Notes on a nanobody interface for a Saprospira grandis repeat-domain protein

The landmark of this site is a tryptophan in a target loop, with an arginine just before it in the chain. The target is a conserved repeat domain protein from Saprospira grandis, and the sequence shown may be only one of its domains. The binder is a nanobody, a single antibody domain that usually makes contact through three loops, CDR1 to CDR3. The structures and the binding outcomes in these notes are all computed, not measured.

Target sequence: MQDSSIVVKMEKPRNAAAPTAFTPNNDGNNDRFFIQGDEKVEQVLVFRVYDRWGELVYEGVDLDPNDPQQGWDGSFKGKPMNSGVYAWYAEVLYIDGETAVIKGAVNLLR

Starting nanobody: QVQLQESGGGLVQAGGSLRLSCAASGNIDDYIVLGWYRQAPGKEREFVAAITNTGGPDYADSVKGRFTISRDNAKNTVYLQMNSLKPEDTAVYYCASILSGYWGQGTQVTVSS

Predicted structure:
Amino acid sequence: MQDSSIVVKMEKPRNAAAPTAFTPNNDGNNDRFFIQGDEKVEQVLVFRVYDRWGELVYEGVDLDPNDPQQGWDGSFKGKPMNSGVYAWYAEVLYIDGETAVIKGAVNLLR
Amino acid sequence: QVQLQESGGGLVQAGGSLRLSCAASGNIDDYIVLGWYRQAPGKEREFVAAITNTGGPDYADSVKGRFTISRDNAKNTVYLQMNSLKPEDTAVYYCASILSGYWGQGTQVTVSS
Repeated sequence: MQDSSIVVKMEKPRNAAAPTAFTPNNDGNNDRFFIQGDEKVEQVLVFRVYDRWGELVYEGVDLDPNDPQQGWDGSFKGKPMNSGVYAWYAEVLYIDGETAVIKGAVNLLR
Repeated sequence: QVQLQESGGGLVQAGGSLRLSCAASGNIDDYIVLGWYRQAPGKEREFVAAITNTGGPDYADSVKGRFTISRDNAKNTVYLQMNSLKPEDTAVYYCASILSGYWGQGTQVTVSS
């Protein structure tokens, strides 16, 4: 009798992402917008946020994932940005040495 | 290569409706946030509405309640339904991709009193 248990090898995707909304109102919850990742994400090489006009309102370089202090607080040049839709871009380094570009959008809610 | 093509503009009486379309070609990843902007003669270009790839809309105060932005990701197309049009809505309307910085060539909307 042949034991033919088929092992399907599934490599888990390397997951880096960001939330679709945050509330930078200084209540201690969702005040910062940052890149989150699983254990395979080593570093966020660049993280940029753009307003509705395509103007850069945040840039971080060589950031740690999952660190709220290494993220955007919803301000630009000392002023809180308006509620609305913002676009973001990140380049992520994985533990295997490969990089990827990820992009998304976030609603800033006040 | 990314291209944005607007359509649906025209002449309409005040109180009327138009539906604008923006067909996007190329890499879908360049269309995370698509928006509509407008420019009337002698005025600066202004924001009208934007929508994310997950359907989150954002509107200028001047159009809230009258305009609706929507998105069909299968067709890679964004729509702007414009109701209760006013002469002040007369402008060239542009579709743009926020992250990639691409702009369409524009479509004229003229609202007669």

Numbering runs sequentially along each chain, so it may differ from antibody schemes. The landmark pair is the target's R52 and W53. Beside it lie target strands carrying V85, A87, K103, G104 and A105, a mostly small and nonpolar surface with one positive charge. In the starting model, the binder's framework residues Y37 and F47 cover W53, and its D58 forms a salt bridge with R52. I32, V33 and T52 of the binder lie on the strands, while L99 in CDR3 reaches Y50, A87 and K103.

Each trial changes the template, meaning the best-ranked design so far. When mutations arrive together, their effects cannot be separated from that trial alone.

Trial 1. The mutations are I32N in CDR1 and L99H in CDR3. I32 packs against the target's K103, G104 and A105; L99 packs against Y50, A87 and K103. The variant ranks better and becomes the template. N32 keeps only G104, while H99 holds A87 and K103 and adds side-chain hydrogen bonds to the backbone of W88 and G104. Those bonds, impossible for leucine, probably help.

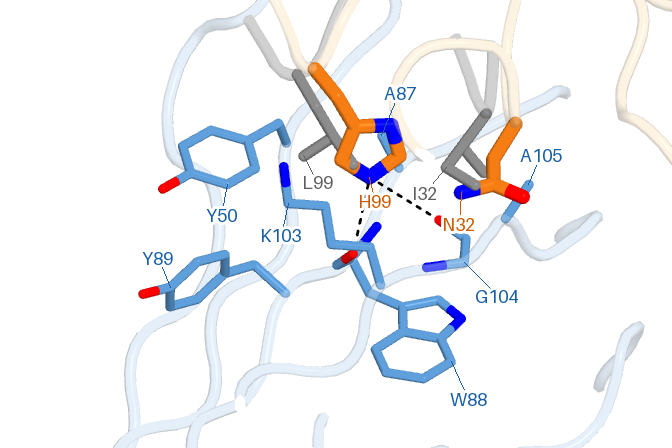
Close-up of L99H and I32N near target residues Y50, A87, W88, K103 and G104, with the old side chains gray, the new ones orange and the target blue. The close-ups each come from a single predicted structure, whose polar contacts are dashed; a bond that most other predictions lack is treated as absent in the text.

Trial 2. Y59F in CDR2 joins H99R in CDR3. Y59 only grazes the target's R52; H99 makes the contacts just described. In silico, the pair underperforms the template by a wide margin, and the model cannot place the variant reliably. A likely factor is charge: arginine at 99 would bring a second positive group close to K103.

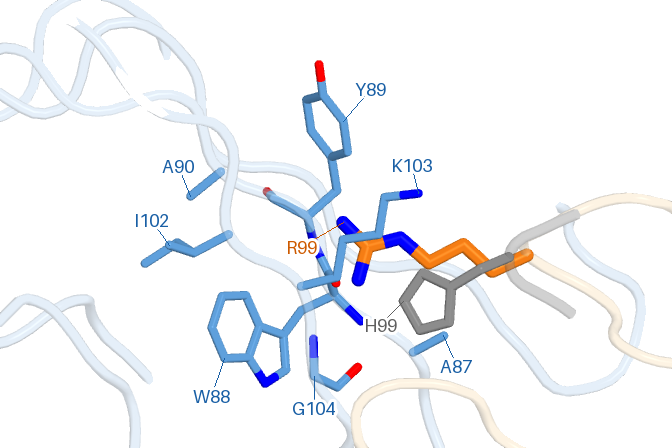
Close-up of H99R, with the variant laid onto the earlier design's pose, near target residues A87, W88, K103 and G104.

Trial 3. Here V33I in CDR1 accompanies H99L. V33 packs on the target's V85, A87 and A105, and H99 is as before. This is a poorer predicted binder, so the template stays. I33 keeps V33's contacts, but L99 touches only Y50 and A87. The binder's D30 also loses its salt bridge with K103, and I98 leaves A87. Leucine cannot replace histidine's hydrogen bonds, which may explain part of the loss.

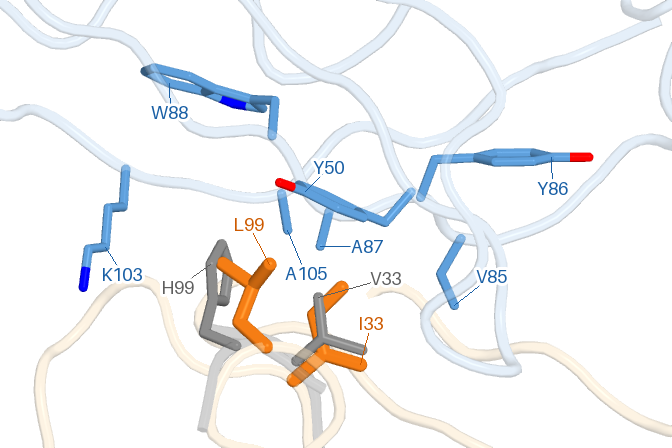
Close-up of H99L and V33I near target residues Y50, V85, A87, W88, K103 and A105.

Trial 4. Three mutations come together: V33I, T52K and P57I. In the template T52 packs on the target's V85 and A105, while P57 lightly touches V85 and N107. The variant ranks far worse, without a dependable pose. One plausible problem is lysine's charge, set against a nonpolar patch where threonine fits.

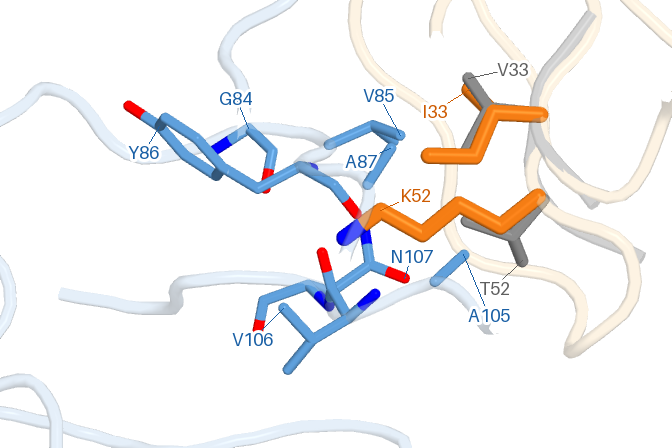
Close-up of T52K and V33I, with the variant laid onto the earlier design's pose, near target residues V85, A87 and A105.

Trial 5. P57E and D58N are neighbors in CDR2. P57 makes slight contact, but D58 forms the salt bridge with the target's R52, packs on G84 and V85, and hydrogen-bonds to V85's backbone. The variant is predicted to bind much more weakly, and its interface cannot be modelled with confidence. Asparagine has no negative charge to pair with R52, a likely cost.

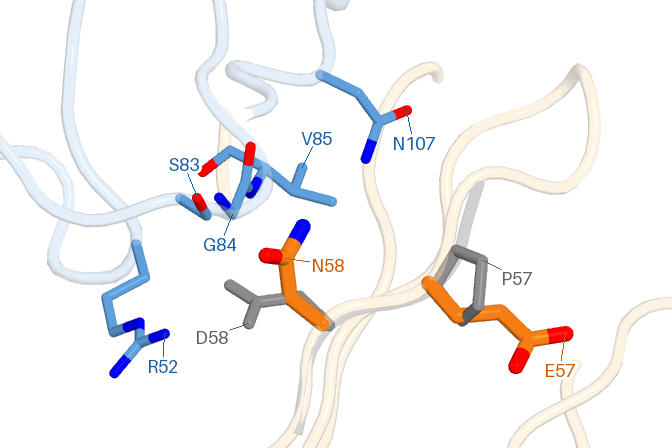
Close-up of D58N and P57E, with the variant laid onto the earlier design's pose, near target residues R52, G84, V85 and N107.

Trial 6. The mutations are N32M and T52H. N32 packs on the target's G104, and T52 on V85 and A105. Again the ranking falls far below the template, and no trustworthy placement emerges. Both new side chains are larger than the old ones, so crowding is possible, though the model cannot show it.

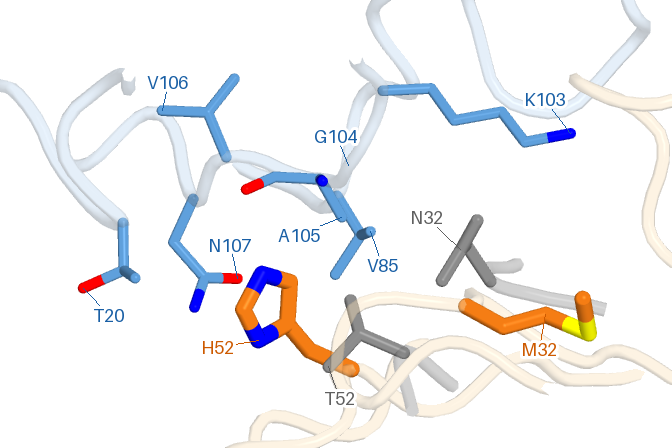
Close-up of T52H and N32M near target residues V85, G104 and A105.

Trial 7. N32I and H99I put isoleucine at two positions. In the template N32 touches G104, and H99 holds A87, K103 and the backbone of W88 and G104. The result is a far poorer predicted binder. I32 gains A105 and I99 keeps A87 and K103, but both histidine hydrogen bonds vanish, and the binder's V33 and I98 lose A87. Extra nonpolar contact apparently does not repay the lost polar bonds.

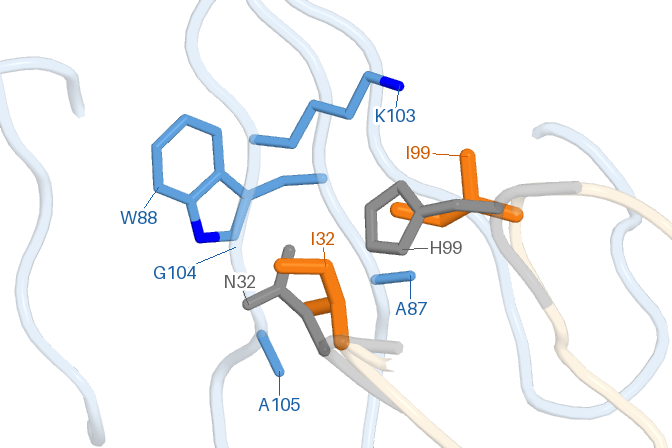
Close-up of H99I and N32I near target residues A87, W88, K103, G104 and A105.

Trial 8. N32D comes with A50S in CDR2. N32 packs on G104, and A50 lies lightly against V85. The pair ranks far worse, with no reliable pose. The contacts do not explain this: a negative charge near the target's K103 might have been expected to help.

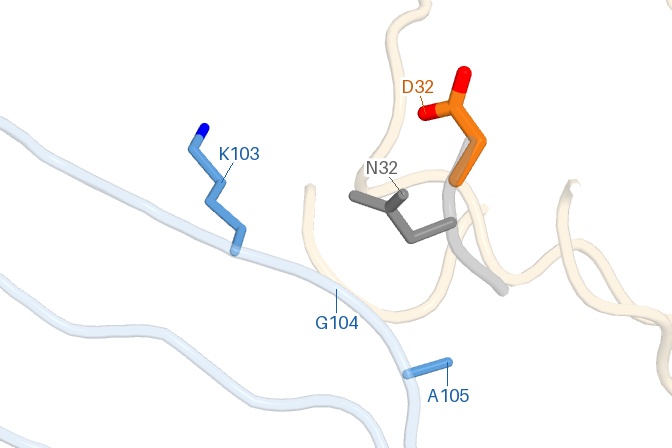
Close-up of N32D near target residues K103, G104 and A105.

Trial 9. N32F is paired with G56H in CDR2, where G56 makes only faint contact with V85 and N107. In silico, this variant badly underperforms the template. F32 packs on both K103 and G104, yet H56 retains just a light touch on V85, and the binder's D58 no longer packs on G84. A bulkier residue at 56 may disturb its surroundings, but F32 could equally be responsible.

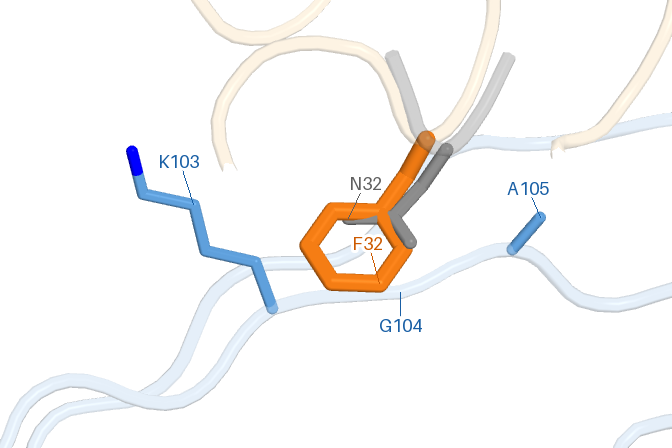
Close-up of N32F near target residues K103, G104 and A105.

Trial 10. D30V in CDR1 joins G56L. D30 forms a salt bridge with the target's K103, and G56 has only its faint contacts. The prediction is much weaker binding, and the pose cannot be trusted. Valine is uncharged and cannot pair with K103, which probably contributes.

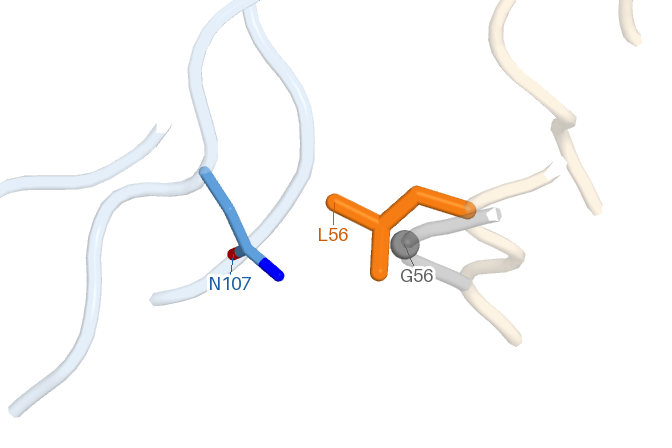
Close-up of G56L near target residue N107.

Trial 11. D30W, D58K and I98R change all three CDRs. D30 pairs with K103, D58 pairs with R52, and I98 packs on R52 and A87. The triple mutant ranks far worse and has no confident placement. It removes both acidic partners and adds positive charge around the target's R52, so repulsion is a reasonable suspect.

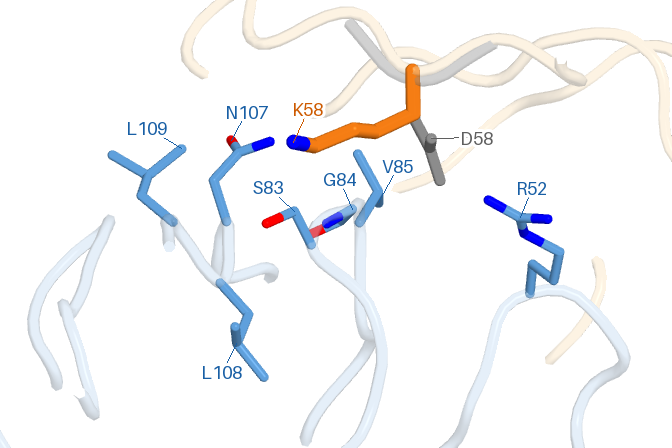
Close-up of D58K, with the variant laid onto the earlier design's pose, near target residues R52, G84 and V85.

Trial 12. Y31L in CDR1 and N53D in CDR2 lie at the margin. Y31 has no steady contact with the target, and N53 only brushes A105. This variant is a better predicted binder and becomes the template. Neither L31 nor D53 makes a steady contact, so the interface offers no explanation for the gain.

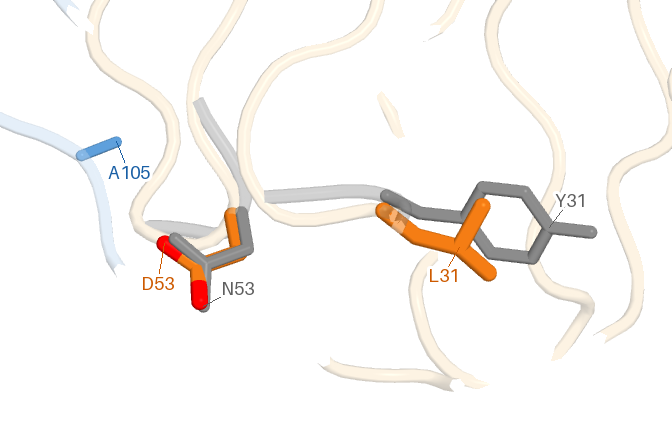
Close-up of N53D and Y31L near target residue A105.

Trial 13. N32I and V33Y are adjacent in CDR1. N32 packs on G104; V33 packs on V85, A87 and A105. The pair is predicted to bind far more weakly than the template. Y33 does hydrogen-bond to V85's backbone and packs on V85, Y86 and A87, while I32 touches K103 and G104 and the binder's I98 gains W53. But H99 loses both hydrogen bonds and its packing on K103, a likely reason for the drop.

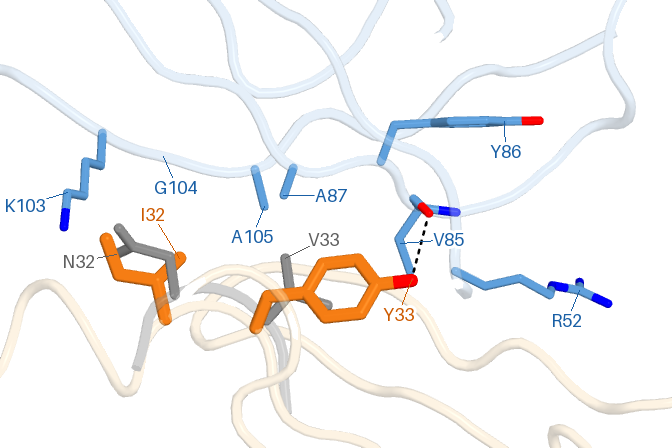
Close-up of V33Y and N32I near target residues V85, Y86, A87, K103 and G104.

Trial 14. T52L and H99I replace two polar side chains. T52 packs on V85 and A105, while H99 packs on A87, K103 and G104 and bonds to the backbone of W88 and G104. The variant ranks far worse, and its pose is uncertain. Isoleucine's side chain cannot form those hydrogen bonds, which probably matters.

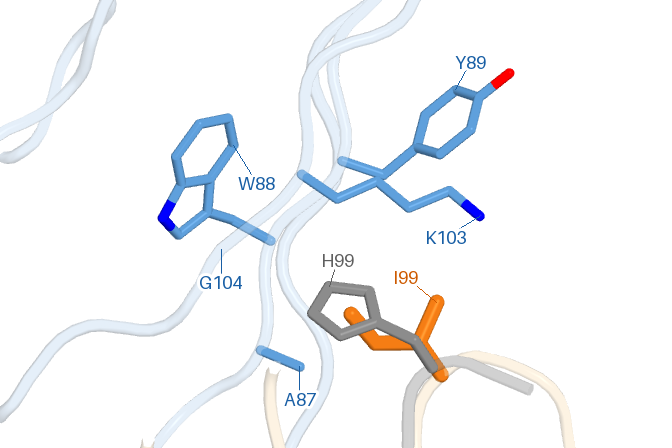
Close-up of H99I near target residues A87, W88, K103 and G104.

Trial 15. N32W and A50W introduce two large aromatics where N32 packs on G104 and A50 barely meets V85. The outcome is worse, though not drastically so. W32 packs on A87, W88, Y89 and K103; W50 covers D51, R52, V85, Y86 and A87. The binder shifts: D29 replaces D30 in the salt bridge with K103, I98 gains W53 and G54, and V33 loses A87 and A105. The added bulk may force this move, and more contact does not mean a better ranking.

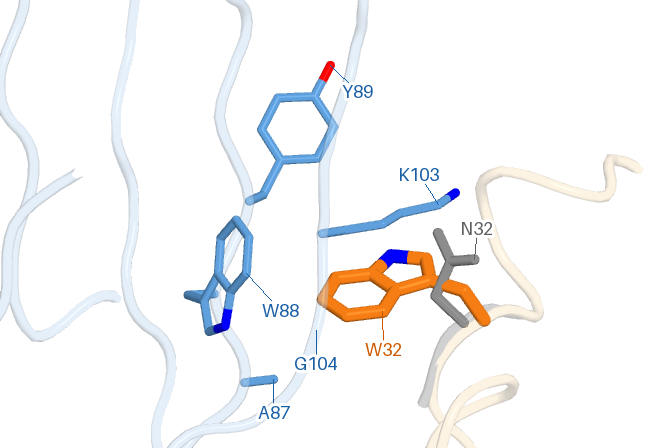
Close-up of N32W, with the old binder laid onto the new pose, near target residues A87, W88, Y89, K103 and G104.

Trial 16. N32H is combined with D58L. N32 packs on G104, and D58 provides the salt bridge to R52 along with its V85 backbone bond. The pair is a far poorer predicted binder, with no firm pose. Leucine offers neither charge nor hydrogen bond to this spot, so the loss of D58 is a likely contributor.

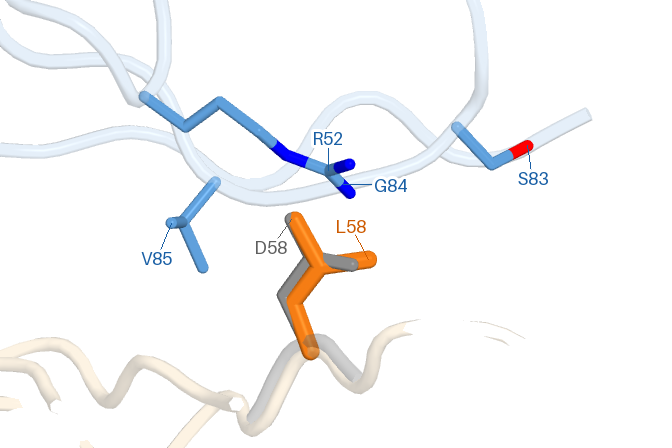
Close-up of D58L, with the variant laid onto the earlier design's pose, near target residues R52, G84 and V85.

Trial 17. N32I, G56I and H99I place three isoleucines where N32 meets G104, G56 grazes V85 and N107, and H99 makes its bonds to W88 and G104. The variant ranks worse than the template. I32 packs on K103 and G104, I56 still only grazes its neighbors, I99 keeps A87 and K103, and the binder's R45 gains W53. The missing histidine bonds are again the plainest candidate.

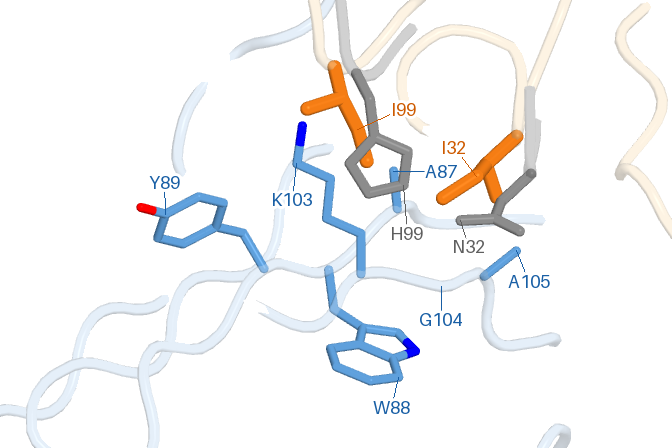
Close-up of H99I and N32I near target residues A87, W88, K103 and G104.

Trial 18. D30Y, A50F and T52Y bring in three aromatics. D30 pairs with K103, A50 lies lightly on V85, and T52 packs on V85 and A105. In silico, the trio falls far short of the template, without a credible pose. The lost negative charge at 30 is one probable cost, and crowding may be another.

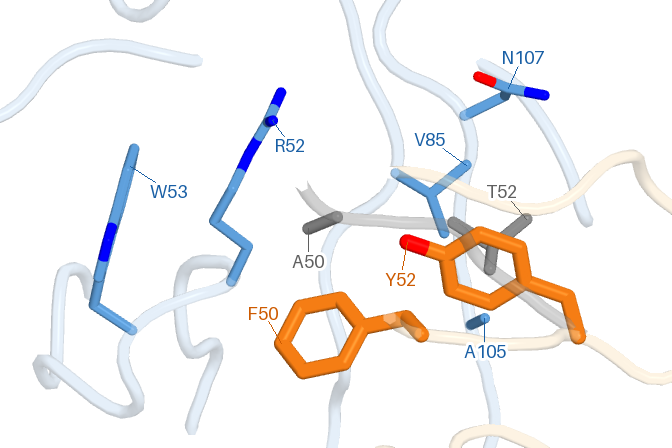
Close-up of T52Y and A50F near target residues R52, W53, V85 and A105.

Trial 19. V33Y, P57T and D58E are made together. V33 packs on V85, A87 and A105; P57 lightly touches V85 and N107; D58 holds R52, G84 and V85. The variant outperforms the template in silico and replaces it. Y33 adds a hydrogen bond to V85's backbone and packing on Y86. E58 keeps the salt bridge, the V85 backbone bond and G84, but not the packing on V85; T57 only grazes V85. Tyrosine's added polar and aromatic contact probably helps, though its share is not isolated.

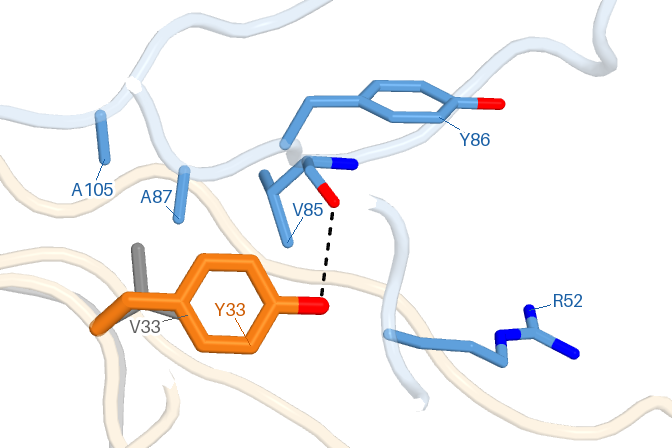
Close-up of V33Y near target residues V85, Y86, A87 and A105.

The overall best design is the one from Trial 19, and it ranks far better than the start. It carries I32N, L99H, Y31L, N53D, V33Y, P57T and D58E. Its modelled interface also shows N32 hydrogen-bonding to K103's backbone and the binder's T54 packing on the target's T20.

Final nanobody: QVQLQESGGGLVQAGGSLRLSCAASGNIDDLNYLGWYRQAPGKEREFVAAITDTGGTEYADSVKGRFTISRDNAKNTVYLQMNSLKPEDTAVYYCASIHSGYWGQGTQVTVSS

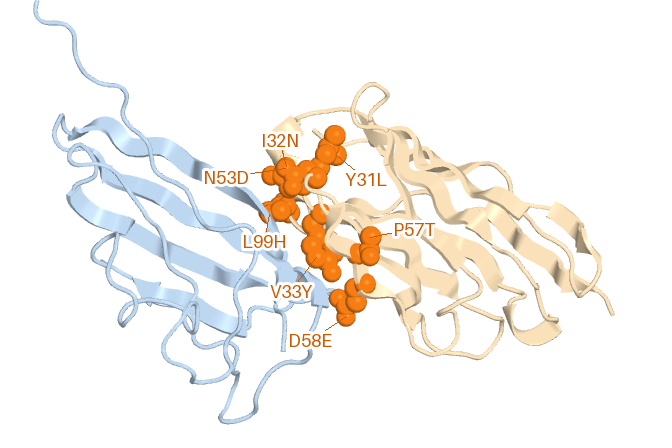
The whole final complex, with the target pale blue, the binder pale orange and side chains that differ from the start shown as orange spheres.

What does this target want from a binder? The predictions favor acidic side chains facing its two positive charges: aspartate at binder position 30 for K103, and aspartate or glutamate at 58 for R52. Every uncharged or positive replacement tried there ranks far worse, though always alongside other mutations. At 99, histidine is favored for its bonds to the backbone of W88 and G104; arginine, leucine and isoleucine all appear in losing variants. Asparagine at 32 is the best choice seen, but its rivals were never tested alone, and the failure of aspartate remains unexplained.

At 33, tyrosine can reach V85's backbone and the neighboring strand surface, but it succeeds only in the company of N32, T57 and E58. Threonine at 52, alanine at 50 and glycine at 56 are best left alone on present evidence, since every variant changing them loses. Y37, F47 and R45 cover W53 in the final model and were never mutated, so their importance is inferred from contacts only. Above all, the predictions favor avoiding positive charge beside K103 or R52, and not trading hydrogen bonds for nonpolar bulk.